The binder covers a patch on prefoldin subunit alpha from Archaeoglobales where a helix runs through a short loop into a set of strands. The helix presents charged, polar and aromatic side chains, while the strands offer hydrophobic side chains and an edge of backbone available for hydrogen bonding.

Target sequence: MSSEKEVQEKIATLQILQEEAEALQRRLMELEILENEYRKTLETLEFFESIDTSVEALMNLGGGVFAYVDVKNSKKMLVDIGSGVVVEREVGEAIEFVKNRIKKIEENQEKMTSMLQQVLSQAQRIQQELAARQQKE

The starting design, a 68-residue minibinder: MTLAERLDGMIKASLNQGLIPTRELQRLVEEGLAEPEDVDELIRAMMRGDEEAQRRIARRIVRKDEAS

The two are predicted to dock like this:
């Protein structure tokens, strides 16, 4: 196999690894955004768990406008469990549902971070090999 | 639940959902845990979305309660 063919094969492999790294990075960013949304939901549920069943509040509508609202029932939540199926849950059960979703996101993040590290390590090795060949030419 | 924890929960509800729990805030006054003026100031900070002000006022409320 000629030296030029070996270099072209390494360049092609490097491009594949770079595309894989970019895809993993995008997926990790998406998971972080989703985890942040679930954590905000969790904080709100924990607040509702801590107060009386019914509470008066102001709702910020944006643009400097607020509505008078009543939280009708801070102890029962409607939860979308998938495919638009909505069920009623006690607030404690809704908390556990959200915690479970966060846990699964974190497990996926850990797996994808490990995969990303492997892909980046492989890409670095090929870059070093290409740099070494260039210096000998 | 401590006063600091109650205030933190209220601030988070405001910041995360735009929900200002006016009844729970007034209950702090009724319970003697906060001065009406400080609660009014906190509500105005929540309406502005000013987290730094909300945290500062909450610390002041806790500090005054510990001193009484």
């Amino acid at each position: 196999m000629s030296s030029e063919k070996e270099v072209q094969e390494k360049i092609a492999t490097l491009q594949i690894l770079q595309e894989e790294a970019e895809a993993l990075q995008r997926r990790l960013m998406e998971l972080e955004i989703l985890e942040n949304e679930y954590r905000k939901t969790l904080e709100t549920l924990e607040f509702f768990e801590s107060i009386d069943t019914s509470v008066e509040a102001l709702m910020n509508l944006g643009g400097g406008v607020f509505a008078y609202v009543d939280v009708k029932n801070s102890k029962k939540m409607l939860v979308d469990i998938g495919s638009g199926v909505v069920v009623e849950r006690e607030v404690g059960e809704a908390i556990e549902f959200v915690k479970n979703r966060i846990k699964k996101i974190e497990e996926n993040q850990e797996k994808m971070t490990s995969m990303l590290q492997q892909v980046l390590s492989q890409a670095q090795r090929i870059q070093q090999e290409l740099a070494a060949r260039q210096q000998k030419e | 639940m401590t006063l600091a924890e109650r205030l933190d929960g209220m601030i988070k509800a405001s910041l995360n959902q735009g929900l200002i729990p006016t009844r729970e805030l007034q209950r702090l006054v009724e319970e003697g845990l906060a001065e009406p003026e400080d609660v009014d100031e906190l509500i105005r900070a929540m309406m502005r979305g000013d987290e730094e002000a909300q945290r500062r006022i909450a610390r002041r409320i806790v500090r005054k309660d510990e001193a009484s």

The binder's first helix lies against target Lys40, Glu43, Thr44 and Phe47. The following loop and the start of its second helix track the target strand from Glu56 to Asn60, and its third helix reaches target Phe66. Binding has not been measured, and every structure and outcome here is a computed prediction. Each trial mutates the best binder so far, called the parent sequence.

## Trial 1: positions 10 and 21

Computed against the parent sequence, M10Q/P21L is negative for binding. Both binder positions still touch target Phe47, and Leu21 adds target Val55 and Ala57, while nearby loop contacts rearrange. Losing proline's rigidity, or placing a polar amide against an aromatic ring, may outweigh the added packing.

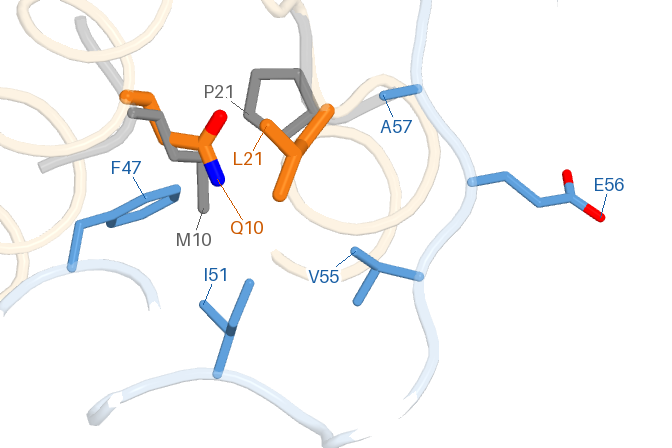
M10Q/P21L near target Phe47, Val55 and Ala57, with old side chains gray, new ones orange and target residues blue. Each close-up shows one of several predicted models, with close polar atoms joined by dashes; only those that persist from model to model count as bonds in the text.

## Trial 2: positions 12, 23 and 24

Here is what K12H/R23W/E24M is predicted to do: it lowers affinity sharply. In the parent, Lys12 forms a salt bridge with target Glu43, Arg23 lies against target Glu56, and Glu24 against target Ile51 and Val55. The variant has no reliable placement, so the loss of positive charge beside acidic residues is only a possible cause.

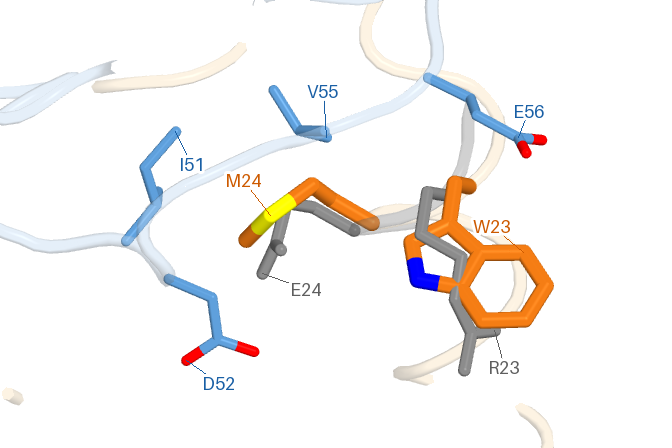
R23W and E24M beside target Ile51, Asp52, Val55 and Glu56.

## Trial 3: positions 19, 23 and 24

Our model estimates that L19D/R23A/E24P greatly diminishes binding. No dependable complex emerges. Aspartate puts a charge where binder Leu19 meets the nonpolar target residues Phe48 and Ala57, which is probably costly, and proline may also disturb the binder's second helix.

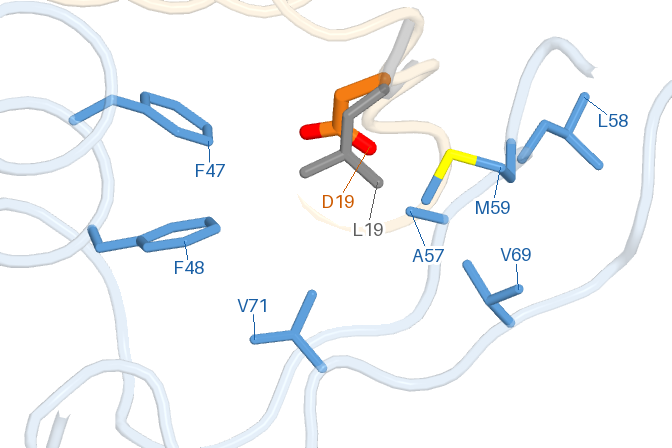
L19D, overlaid on the parent's pose, among target Phe48, Ala57 and Met59.

## Trial 4: positions 18 and 20

The predicted affinity of G18Y/I20V is far below that of the parent sequence. Binder Gly18 and Ile20 make backbone hydrogen bonds with target Asn60 and Leu58, respectively, and Ile20 rests on target Leu58 and Phe66. The variant's position is uncertain, but tyrosine could crowd the loop while the shorter valine covers less surface.

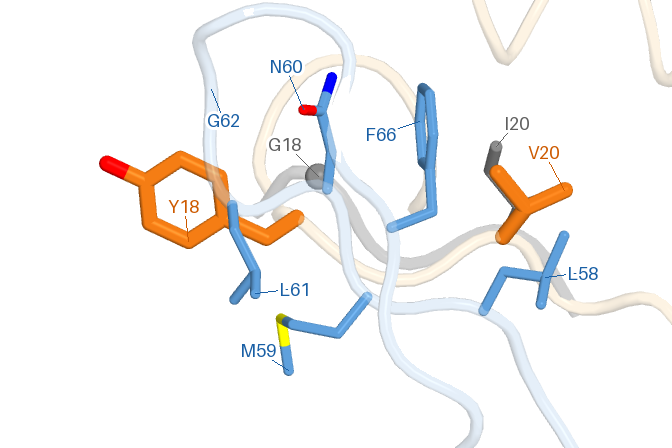
G18Y/I20V, overlaid on the parent's pose, near target Leu58, Asn60 and Phe66.

## Trial 5: positions 18 and 23

Relative to the parent sequence, G18N/R23Q seems in the model to disfavor complex formation. Binder Asn18 retains the backbone bond to target Asn60, and Gln23 keeps its bond to target Glu56 while adding contacts there and at Val55. The contacts do not explain the decline, though glycine's flexibility or arginine's charge may be missed.

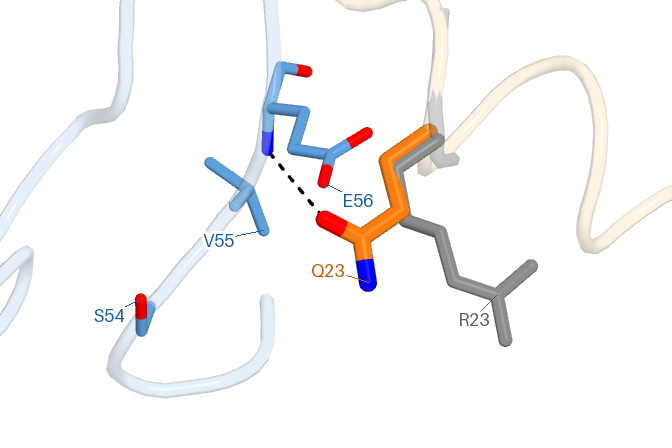
R23Q beside target Val55 and Glu56.

## Trial 6: positions 18, 19 and 20

If the binder acquires G18N/L19F/I20L, the complex is expected to be much less stable. These mutations alter the whole segment that pairs with target Leu58 and Asn60. Without a trustworthy structure, their effects cannot be separated.

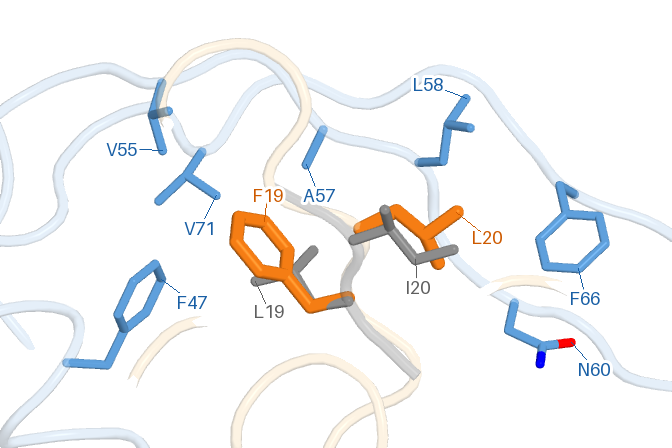
L19F and I20L, overlaid on the parent's pose, near target Phe47, Ala57, Leu58 and Phe66.

## Trial 7: positions 13 and 22

Computed against the parent sequence, A13V/T22H is positive for binding. Binder Val13 keeps alanine's contact with target Phe47, using a larger nonpolar group. Thr22 touches target Leu58 and hydrogen bonds to the backbone of Glu56; His22 instead lies across Glu56, Ala57 and Leu58.

Binder Arg23 loses its backbone bond, Ile20 loses its packing against target Leu58, and Leu19 trades target Phe48 for Met59. Fuller coverage by the new side chains plausibly compensates, although neither is tested alone. This variant becomes the parent sequence.

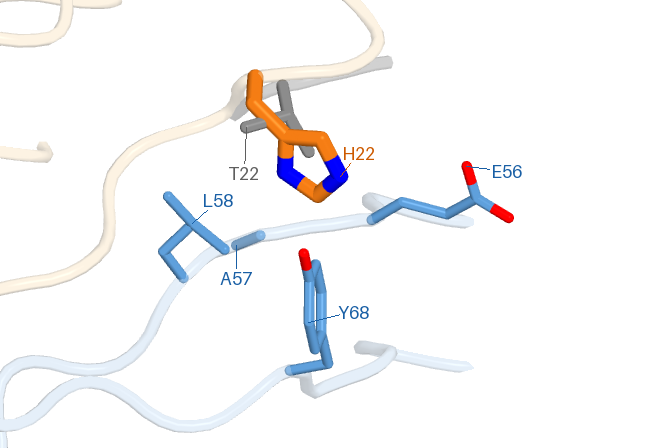
T22H beside target Glu56, Ala57 and Leu58.

## Trial 8: positions 19, 23 and 47

The predicted effect of L19W/R23K/M47R is a steep fall in affinity. The model cannot place this variant reliably. Tryptophan may be too large for the space Leu19 occupies beside target Ala57 and Met59, and arginine replaces the binder's Met47, a nonpolar partner for target Phe66, with a charge.

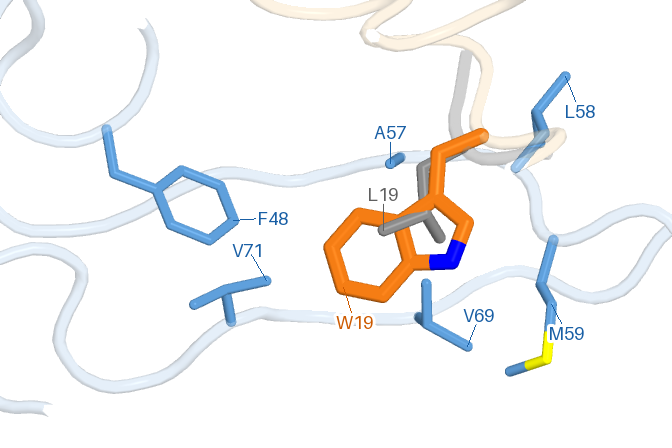
L19W among target Phe48, Ala57, Met59 and Val71.

## Trial 9: positions 9, 10 and 24

Our model estimates that G9K/M10L/E24N diminishes binding. Binder Lys9 only grazes target Glu46, much as glycine grazes Phe47, and Leu10 preserves the contact with target Phe47. Asn24 merely brushes target Ile51, against which the longer glutamate rests, so reduced reach may contribute.

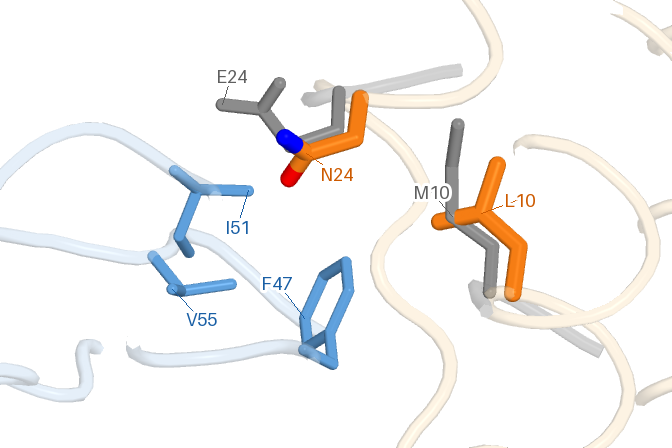
M10L and E24N near target Phe47, Ile51 and Val55.

## Trial 10: positions 13, 17 and 24

The V13N/Q17R/E24K variant appears to have much lower predicted affinity than the parent sequence. Binder Arg17 hydrogen bonds to target Thr41 in place of glutamine's partner Thr44, and Lys24 gains a salt bridge with target Asp52. Asn13 still meets target Phe47, but its polar amide probably suits the ring less well than valine does. A new salt bridge does not guarantee a better design.

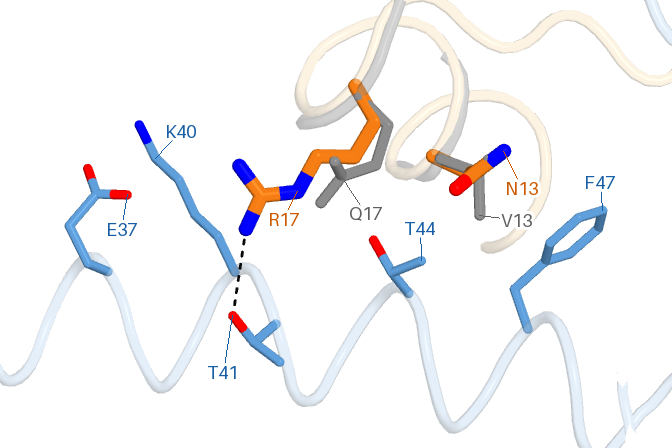
V13N and Q17R near target Thr41, Thr44 and Phe47.

## Trial 11: positions 17, 22 and 23

Relative to the parent sequence, Q17H/H22Y/R23K seems to leave predicted complex formation unaffected. Binder His17 preserves the hydrogen bond to target Thr44, Tyr22 covers the same strand residues as histidine plus target Tyr68, and Lys23 stays against target Glu56. Each replacement retains a feature of the original, which may explain the tolerance. The parent is kept.

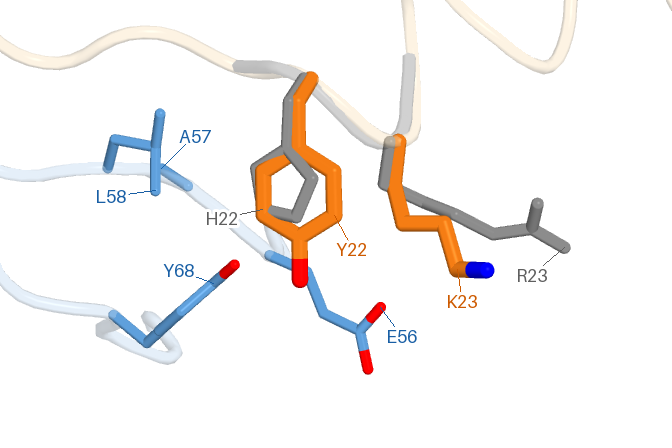
H22Y and R23K beside target Glu56, Leu58 and Tyr68.

## Trial 12: positions 19, 20 and 23

With L19F/I20F/R23Y, the complex is expected to be far less stable. The parent side chains meet target Ala57 and Met59, Phe66, and Glu56, respectively, but the variant finds no convincing pose. So many rings together may crowd the strand, and binder Ile20 has again been replaced.

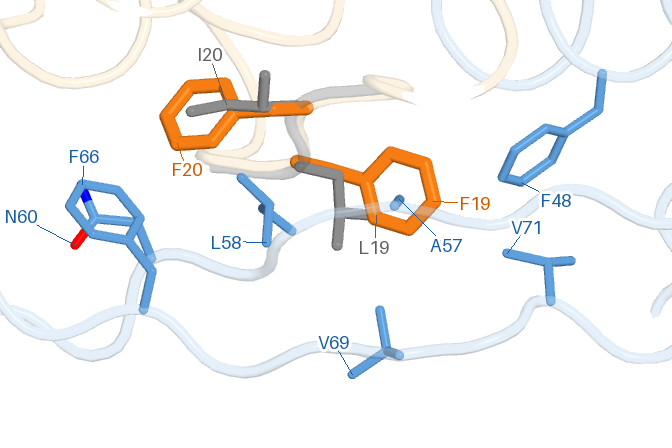
L19F and I20F near target Phe48, Ala57, Leu58 and Phe66.

## Trial 13: positions 10 and 17

Computed against the parent sequence, M10Y/Q17Y is strongly negative for binding. Binder Tyr10 keeps methionine's contact with target Phe47. Tyr17 lies against target Lys40 and Thr44 and shifts its hydrogen bonding from Thr44 to Thr41. These contacts offer no clear reason for so large a loss.

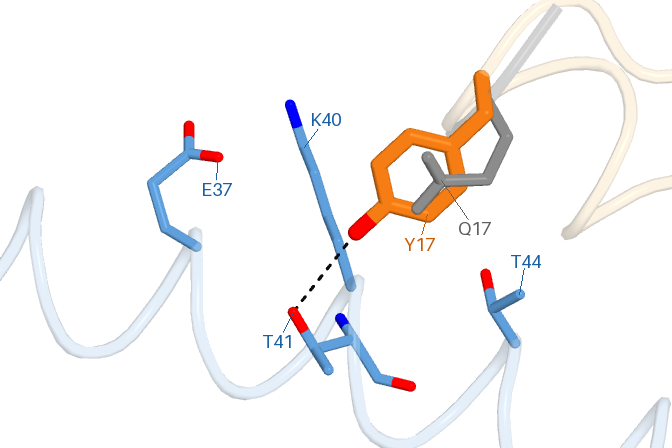
Q17Y near target Lys40, Thr41 and Thr44.

## Trial 14: positions 20, 24 and 47

I20T/E24P/M47S is predicted to lower affinity sharply. Binder Ile20 and Met47 both rest on target Phe66, and small polar replacements would likely leave that ring poorly covered. Proline adds a possible helix defect, and the variant's placement is too uncertain to distinguish these causes.

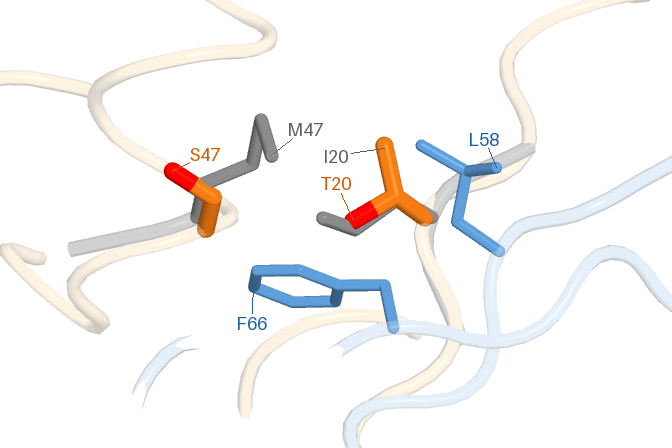
I20T and M47S beside target Leu58 and Phe66.

## Trial 15: positions 18, 22 and 24

Our model estimates that G18H/H22N/E24Y greatly diminishes binding. No reliable complex results. The binder loses its loop glycine opposite target Asn60 and the ring spanning target Glu56 to Leu58, and gains bulk beside target Ile51; any of these could contribute.

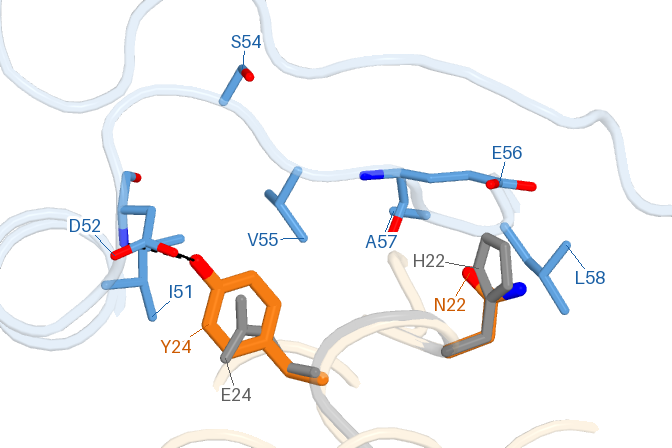
H22N and E24Y near target Ile51, Glu56, Ala57 and Leu58.

## Trial 16: positions 16 and 19

The predicted affinity of N16S/L19E is far lower than that of the parent sequence. The pose is unresolved, but serine may be too short to reproduce binder Asn16's hydrogen bond with target Glu43. Glutamate, like aspartate earlier, brings a charge to the nonpolar site by target Ala57 and Met59.

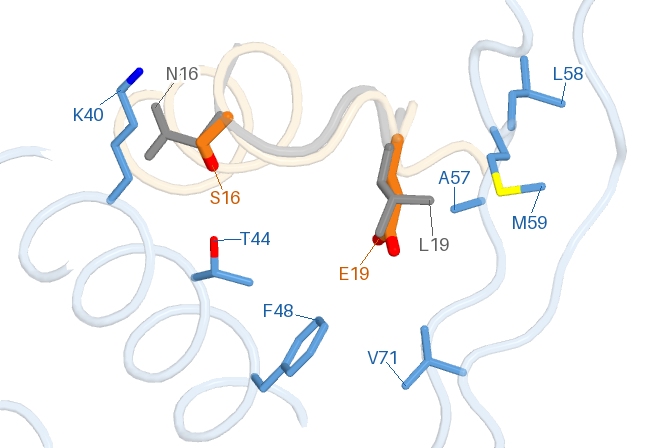
N16S/L19E, overlaid on the parent's pose, near target Lys40, Phe48 and Met59.

## Trial 17: positions 1 and 9

Relative to the parent sequence, M1F/G9A seems to leave the modelled complex about as favorable. Binder Phe1 touches target Ser50 as methionine does, and Ala9, like glycine, only skims target Phe47. Both positions appear peripheral, and the parent is retained.

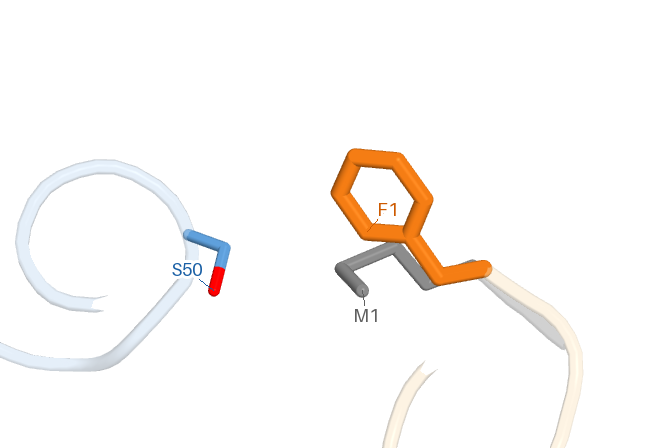
M1F beside target Ser50.

## Trial 18: positions 17, 19 and 26

If the binder acquires Q17I/L19F/Q26E, the complex is expected to be more stable. Binder Phe19 keeps leucine's contacts with target Ala57 and Met59 and extends to Phe47, Phe48 and Val71, bridging helix and strands. Ile17 gives up the hydrogen bond to target Thr44, and position 26 has no lasting contact before or after. Binder Ile20 also regains its packing against target Leu58.

A better-filled hydrophobic pocket is the likeliest explanation, though L19F is not isolated. Its earlier appearances both accompanied replacement of Ile20, which may have masked a benefit. This variant becomes the parent sequence.

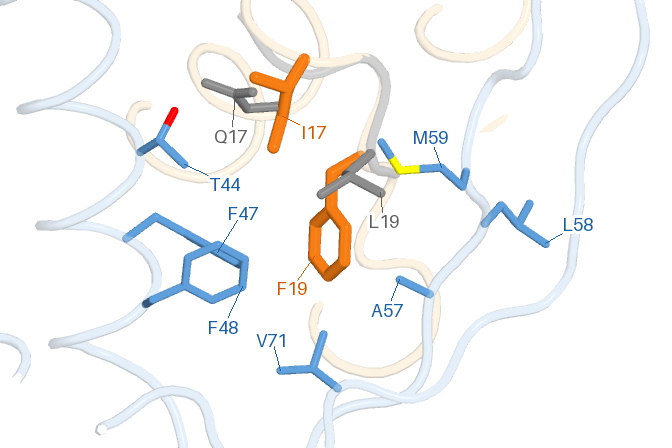
Q17I and L19F near target Thr44, Phe47, Phe48, Met59 and Val71.

## Trial 19: positions 17, 19 and 21

Computed against the parent sequence, I17S/F19I/P21D is strongly negative for binding. The variant cannot be placed with confidence. Binder Ile17 has little contact to lose, so the likelier causes are the smaller side chain in the pocket and the charge replacing Pro21 against target Phe47.

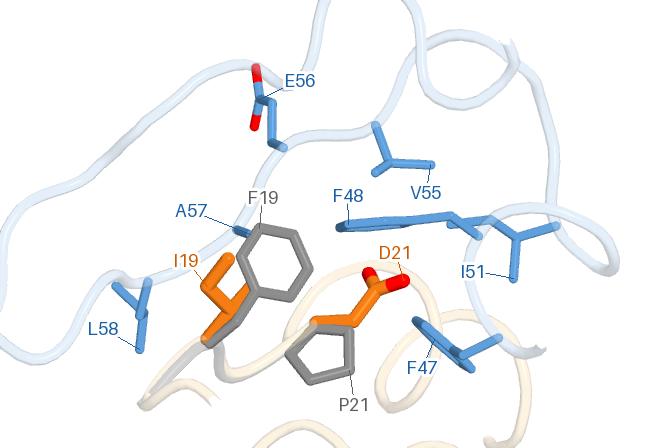
F19I and P21D near target Phe47, Phe48, Val55 and Ala57.

## The resulting design

The best design comes from trial 18 and carries A13V/Q17I/L19F/T22H/Q26E. Its interface is modelled with confidence, and its predicted binding is far better than that of the starting design.

Final sequence: MTLAERLDGMIKVSLNIGFIPHRELERLVEEGLAEPEDVDELIRAMMRGDEEAQRRIARRIVRKDEAS

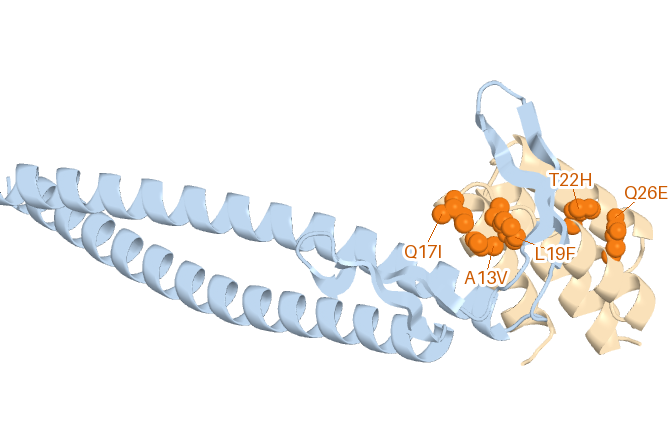
The final complex, with the target pale blue, the binder pale orange and side chains that differ from the start as orange spheres.

## What the target wants from a binder

The predictions favor a loop that pairs its backbone with target Leu58 and Asn60 while filling the adjacent hydrophobic pocket. In this binder that means glycine at 18, phenylalanine at 19, isoleucine at 20 and proline at 21. Nonpolar Met10 and Val13 cover target Phe47, and binder Met47 joins Ile20 on target Phe66.

Around this core, the model favors a histidine or tyrosine ring at binder position 22, a positive side chain at 23, and Glu24 against target Ile51. Binder Lys12 and Asn16 supply polar partners for target Glu43. Positions 1 and 9 tolerate the modest changes of trial 17, and the hydrogen bond from position 17 appears dispensable.

The predictions argue against charge or tryptophan at position 19, polar groups against the target's phenylalanines, proline at 24, and replacement of Gly18 or Ile20. Because all mutations are tested in combination, each of these preferences remains an inference.